Researcher: This site on Btr, an HTH-type transcriptional activator from Bacteroidota, mixes aromatic and aliphatic side chains with charged ones along its helices. Where should a minibinder offer hydrocarbon, and where a polar partner?

The target sequence is MNTQKSPSQYAFLLHISTPYLNESVKSATGFTAGYWIQYEIILEAKRLLFYTDMNIKEISFKLGYEDYSYFTRLFTKIAGASPLQFRKNYQK

The 89-residue starting binder is MSKEEELEKEFKRILKELIKELKKIMREFRKNLREVRREAKKNPGMKPGEIEVKLLGVEDKEVHKVREAMEEFERKAARIAAKREALKQ

Structure prediction before any mutation:
């Protein structure tokens, strides 16, 4: 967990102004500040699926998710395809 | 204007600045996504993986810009909060 921009670092900043930040970000982008944080994590998962042979359990653990099932649902929600489907569609 | 009113005005200003910046970022994002998709349509030999790499690059740039805008707002908001707390003491 030595990657920059950790979730706890974001959570601290968001705690100070969370209601106003979330409303402003949502009005301007269509998504909450929290969603953008999750989106960044899923983009990293996409890169790992695309550029490495790591399986999805290894990726979820690397990205700080102990619950593989939750991570798979989050990935699917944001990416529009399951991690397995994503790898099959694009790694070639 | 009281010091509390000055801080509230400053807070509203940094919110408006954040919204303006985010909307600019979203317009650029949509433009860049359209350009990638047009390139893919004009080049039917382009592989799905090649298209996805280009999309990932655009998405990554967008996410970093949104994060940077949010962090800048939070730094300014933290300074306002510190000033407001100092007024209570």
């Amino acid at each position: 967990m030595n990657t920059q921009k950790s979730p706890s670092q974001y959570a601290f900043l968001l705690h100070i102004s969370t209601p106003y930040l979330n409303e402003s970000v949502k009005s301007a982008t269509g998504f909450t500040a929290g969603y953008w944080i999750q989106y960044e994590i899923i983009l990293e998962a996409k890169r790992l699926l695309f550029y490495t042979d790591m399986n999805i359990k290894e990726i979820s653990f690397k990205l700080g998710y102990e619950d593989y099932s939750y991570f798979t649902r989050l990935f699917t929600k944001i990416a529009g395809a399951s991690p397995l489907q994503f790898r099959k569609n694009y790694q070639k | 204007m009281s010091k509390e009113e000055e801080l509230e005005k400053e807070f509203k200003r940094i919110l408006k600045e954040l919204i303006k910046e985010l909307k600019k970022i979203m317009r650029e994002f949509r433009k860049n996504l359209r350009e990638v998709r047009r390139e893919a349509k004009k080049n039917p030999g382009m592989k799905p993986g090649e298209i996805e790499v280009k999309l990932l690059g655009v998405e990554d740039k967008e996410v970093h810009k949104v994060r940077e805008a949010m962090e800048e707002f939070e730094r300014k908001a933290a300074r306002i909060a510190a000033k407001r707390e100092a007024l209570k003491q």

Modeller: All structures and binding effects here come from computation, not measurement. Binder helix 1 lies along target Y20 to T29, while helix 2 runs from target Y90 past W36 to L21.

Researcher: What does E52Q+L56E+E59H+E71M do?

Modeller: It ranks far worse than the start, with no reliable pose. Binder E52 and E59 originally form salt bridges with target K46, and binder L56 rests against it. Disturbing all three may undo that patch.

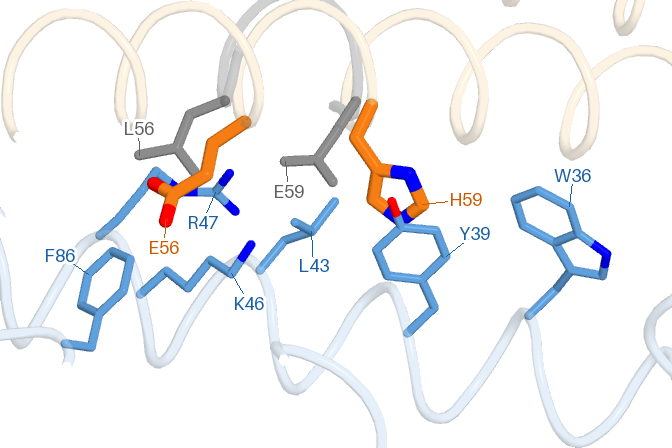
E59H and L56E, overlaid on the earlier pose near target Y39, L43 and K46, with old side chains gray, new ones orange and target residues blue. Only one of the repeated predictions is pictured each time, with dashes for its possible hydrogen bonds; the text follows the consensus of the predictions, so the two can differ.

Researcher: And G49I+L56E+E62M+V66M?

Modeller: The predicted effect is strongly negative, and the binding geometry is again uncertain. Binder V66 originally touches target W36. L56E recurs, hinting that a carboxylate poorly replaces leucine even beside target K46, but it is not isolated.

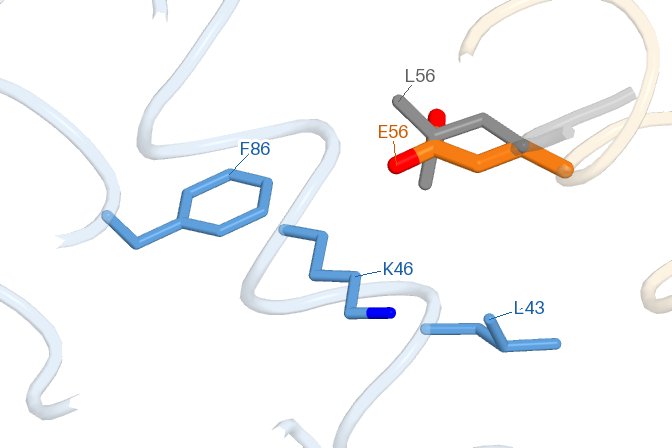
L56E near target L43, K46 and F86.

Researcher: What about L22V+E59F?

Modeller: It is expected to reduce affinity sharply, and no placement is trustworthy. Valine may fall short of target V25, A28 and T29, which binder L22 covers. Phenylalanine cannot reproduce binder E59's hydrogen bond to target Y39 or its salt bridge.

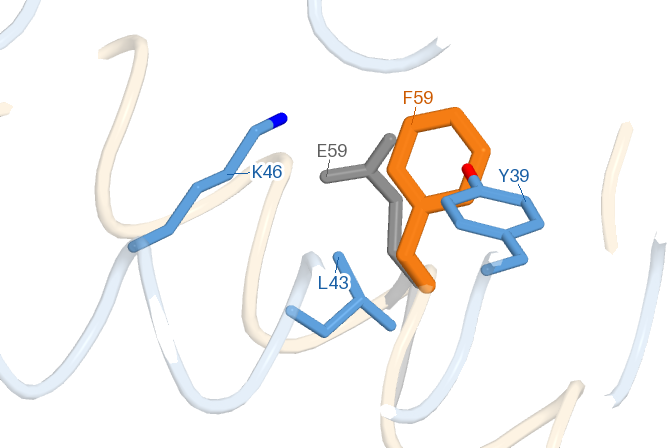
E59F, overlaid on the earlier pose near target Y39, L43 and K46.

Researcher: How does E52Q+M70Q fare?

Modeller: It ranks worse. Binder Q52 loses the salt bridge but keeps its aromatic neighbours. Binder M70 nestles among target Y10, L21, V25 and A33, whereas glutamine only grazes A33 and W36, probably being too polar for that pocket.

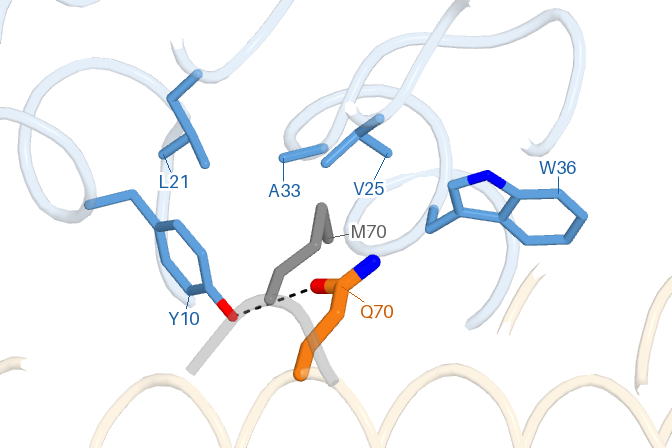
M70Q among target Y10, L21, V25, A33 and W36.

Researcher: Next is L15I+E71K.

Modeller: The pair is predicted to be strongly deleterious. Binder I15 still meets target Y20 and adds L21, while K71 has no lasting contact. Elsewhere, binder F11 leaves target Y20 and binder L22 leaves target A28. These mixed changes hardly explain so large a drop.

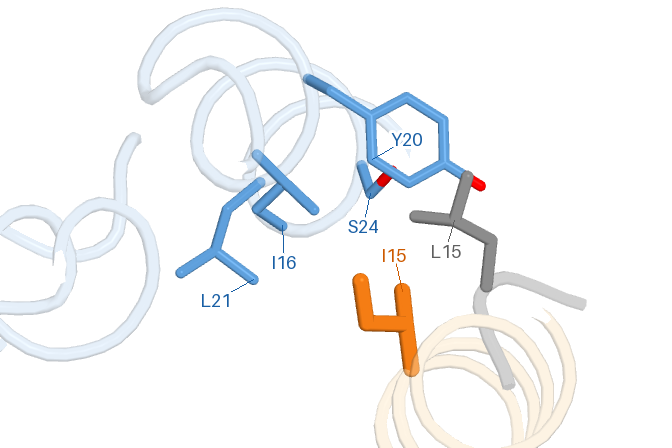
L15I near target Y20, L21 and S24.

Researcher: What happens with L22P+E74K?

Modeller: It ranks far worse, and the pose moves. Binder P22 gives up leucine's contacts, and K74 no longer rests on target L21. Proline lacks a backbone amide hydrogen, so it may also distort helix 1.

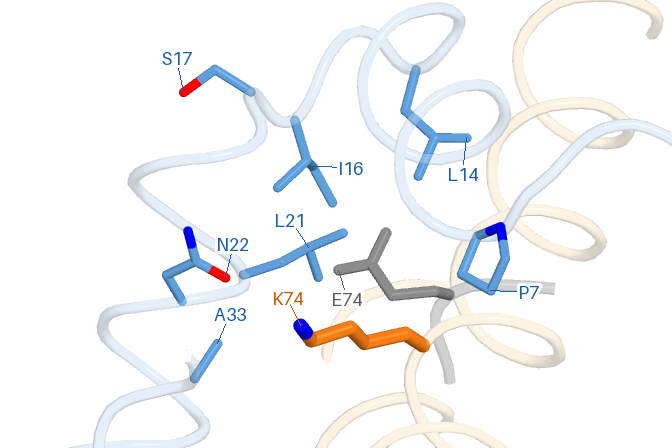
E74K near target S17, L21 and A33.

Researcher: And I19V+E62K?

Modeller: The predicted effect is negative. Binder V19 retains target S24, and K62 newly reaches target W36 and hydrogen-bonds to Y39. However, binder E59 and V63 lose packing against those rings, so lysine may be displacing its neighbours.

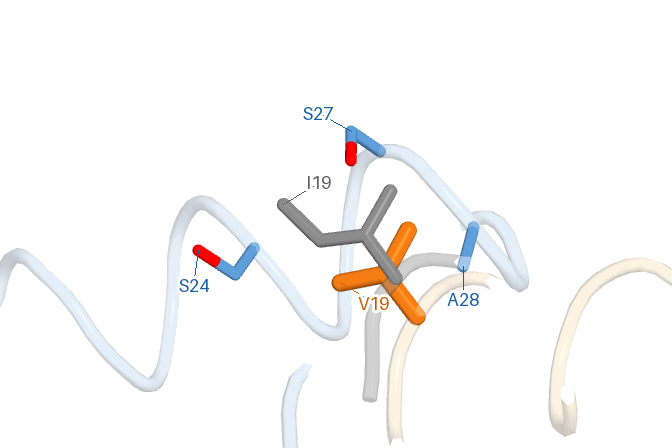
I19V near target S24, S27 and A28.

Researcher: What about D60L+E62Q?

Modeller: This variant is expected to enhance affinity and becomes the running best. Binder position 60 trades a salt bridge with target R47 for contact with target L43. Binder Q62 settles against target W36, and binder L56 gains target R47. Burying more surface plausibly outweighs an exposed ion pair, though either replacement could be responsible.

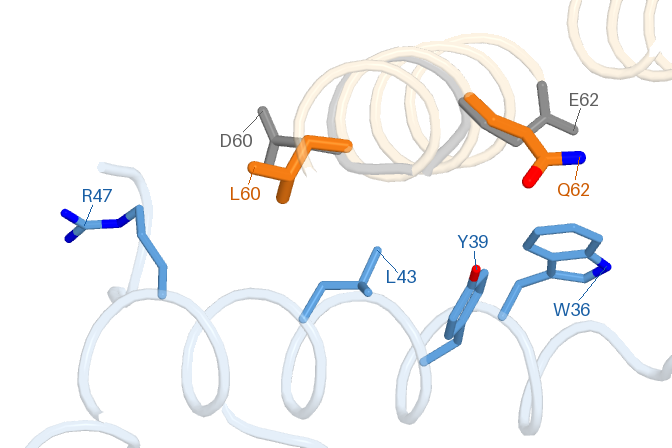
D60L and E62Q near target W36, Y39, L43 and R47.

Researcher: On that background, what does E59Q+M70E do?

Modeller: It ranks far worse. Binder Q59 preserves the hydrogen bond to target Y39, but E70 loses target Y10 and A33. A charge in that largely nonpolar pocket is the likelier cause.

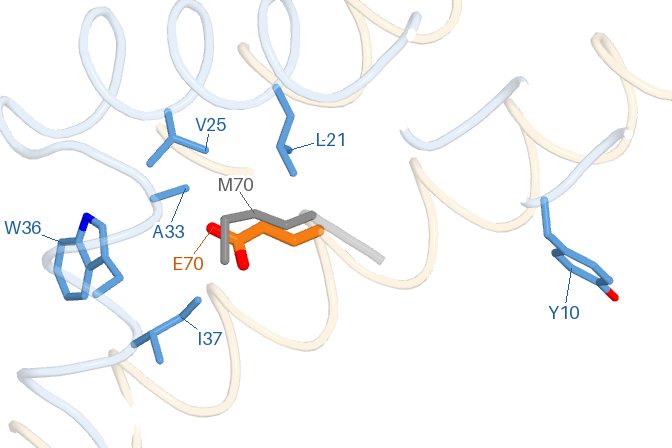
M70E among target Y10, L21, V25 and A33.

Researcher: And I19K+E59Q+V63A+A81K?

Modeller: The combination is predicted to be beneficial, and all four carry forward into the running best. Binder K19 still meets target S24, Q59 keeps its hydrogen bond, and K81 makes no lasting contact. Binder A63 touches only target E40, where valine also reached W36, Y39 and L43. Binder H64 gains a hydrogen bond to target E40, perhaps because alanine leaves room.

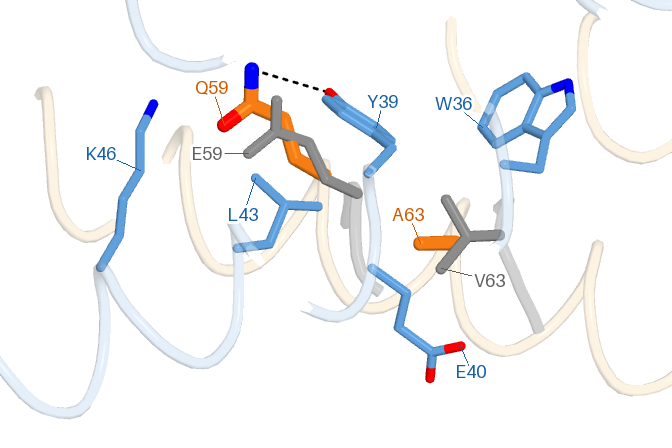
V63A and E59Q near target W36, Y39, E40 and L43.

Researcher: How does A63K+R84Y compare?

Modeller: It is expected to reduce affinity greatly. Binder K63 reaches target E40 and L43, and Y84 just brushes target Y10. The binder shifts and its H64 loses target E40, suggesting that lysine crowds this spot despite the complementary charge.

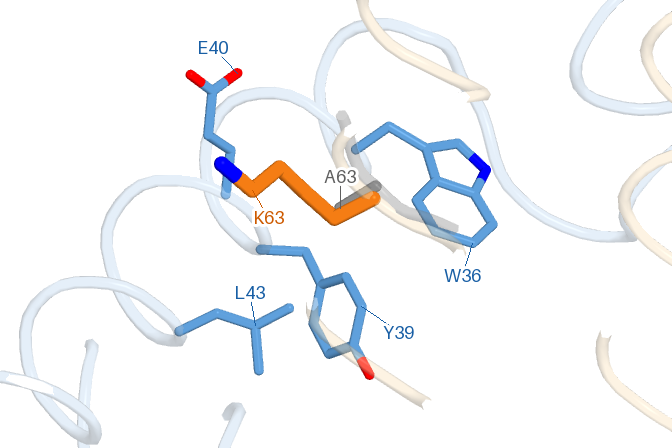
A63K near target E40 and L43.

Researcher: What about E52Q+E74A?

Modeller: It is predicted to be neutral, so the running best stays. Binder Q52 lies against target Y90 as glutamate does, and A74 exchanges faint contacts for one with target F12. This tolerance points toward M70Q in the earlier E52Q+M70Q result, although the background differs.

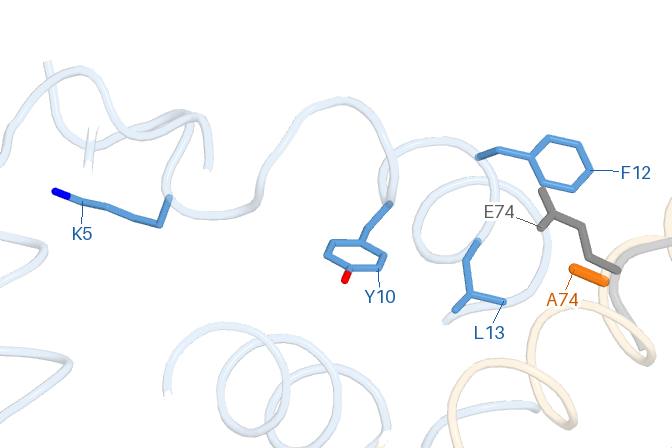
E74A near target Y10, F12 and L13.

Researcher: And K19R+E74H?

Modeller: It ranks about the same and is not kept. Binder R19 retains target S24, H74 meets target F12 and I16, and binder R67 and M70 gain target I37. Extra contacts need not improve predicted affinity.

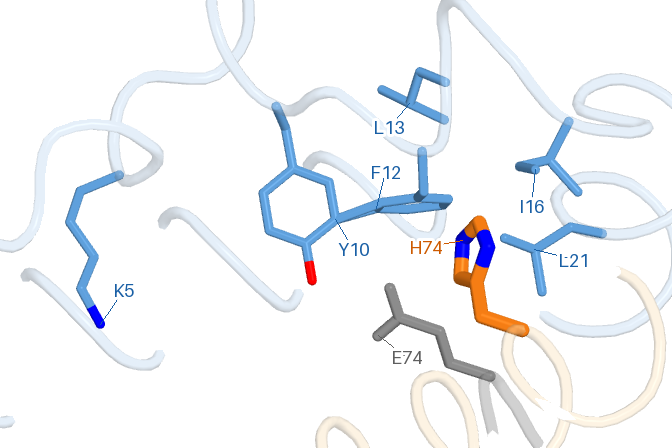
E74H near target F12, L13 and I16.

Researcher: What does G49D+L56P do?

Modeller: The predicted effect is negative. Binder D49 only skims target Y90, much like glycine. Binder P56 abandons target L43, K46 and R47, whose hydrocarbon portions suit leucine, and it may bend helix 2.

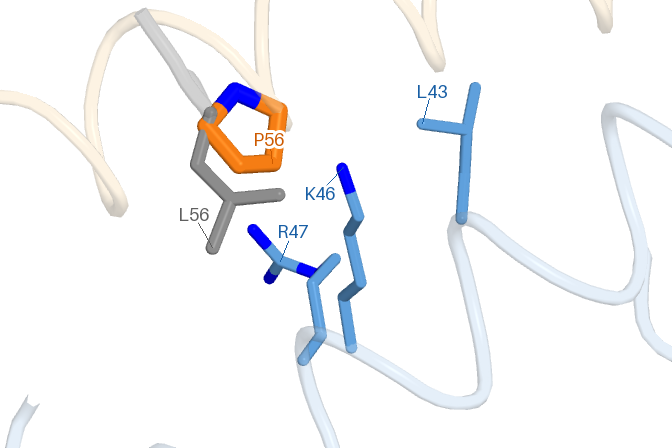
L56P near target L43, K46 and R47.

Researcher: Then F11Y+L56W+Q62M+M70F?

Modeller: It ranks far worse. Binder Y11 hardly engages, and M62 adds target Y39. Binder W56 swaps target L43 and R47 for F50, F86 and Y90, while binder F70 swaps target Y10 for W36 and I37. The binder's H64 hydrogen bond disappears, so the bulky rings may unsettle the fit.

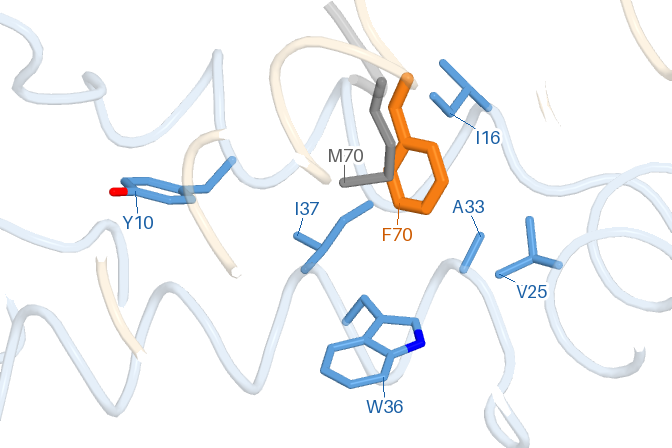
M70F among target V25, A33, W36 and I37.

Researcher: And L15Q+M70K?

Modeller: This pair is predicted to be strongly deleterious, with no dependable pose. Binder L15 only grazes target S24 in the running best, so suspicion falls mainly on putting a charge into methionine's pocket.

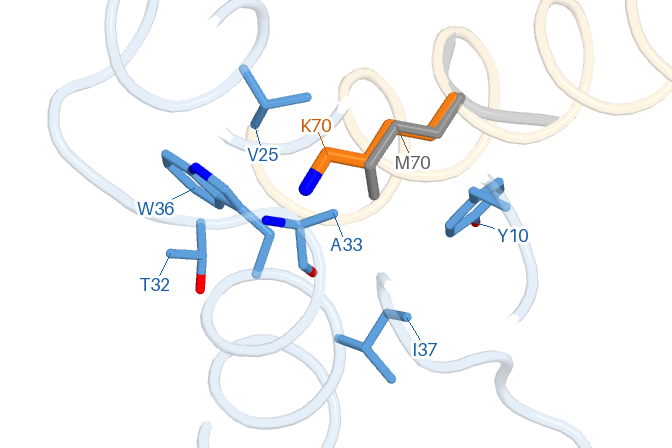
M70K, overlaid on the earlier pose near target Y10, V25 and A33.

Researcher: What about L15Q+K19I+L60D+Q62M?

Modeller: The predicted effect is strongly negative. Binder Q15 hydrogen-bonds to target S24, I19 still touches it, and M62 adds target Y39. Binder D60 restores the salt bridge with target R47 but surrenders leucine's packing against L43 and E44. Binder L56 and H64 also lose contacts. This fits a preference for leucine at 60 without proving it.

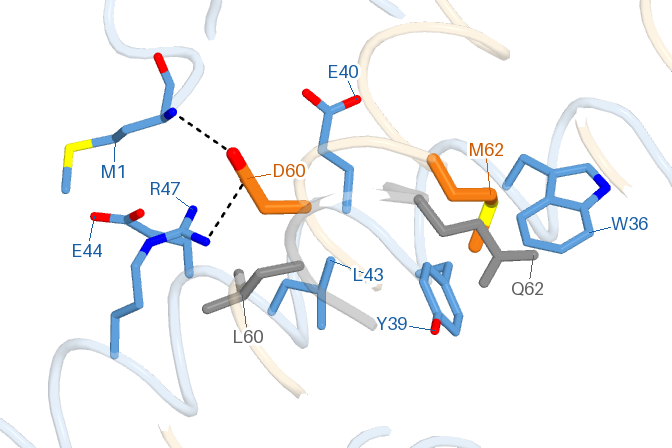
L60D and Q62M near target W36, Y39, L43 and R47.

Researcher: Which design is best overall?

Modeller: The one carrying I19K+E59Q+D60L+E62Q+V63A+A81K, which ranks better than the start and has a confidently predicted interface.

Its sequence is MSKEEELEKEFKRILKELKKELKKIMREFRKNLREVRREAKKNPGMKPGEIEVKLLGVQLKQAHKVREAMEEFERKAARIKAKREALKQ

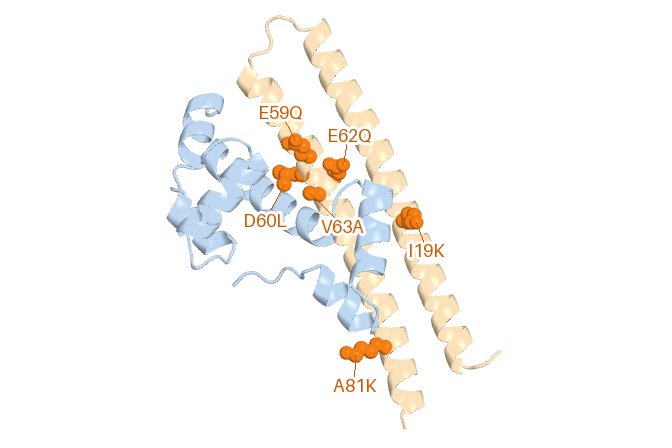
The final complex, with the target pale blue, the binder pale orange and the side chains changed from the start as orange spheres.

Researcher: So what does this target want from a binder?

Modeller: The predictions favor aliphatic anchors: binder L22 against target V25, A28 and T29, binder M70 among target Y10, V25 and A33, and binder L56 and L60 over target L43 and R47. Binder M26, Q62 and V66 cover target W36.

Among polar contacts, they favor glutamine or glutamate at binder 59, hydrogen-bonding to target Y39, and a small residue at binder 63, with H64 and R67 engaging target E40. Binder positions 19, 52 and 74 appear more permissive.

They disfavor helical prolines, charges or bulky rings at binder 56 and 70, and lysine at 63. Because every variant combines replacements, these individual preferences remain inferences.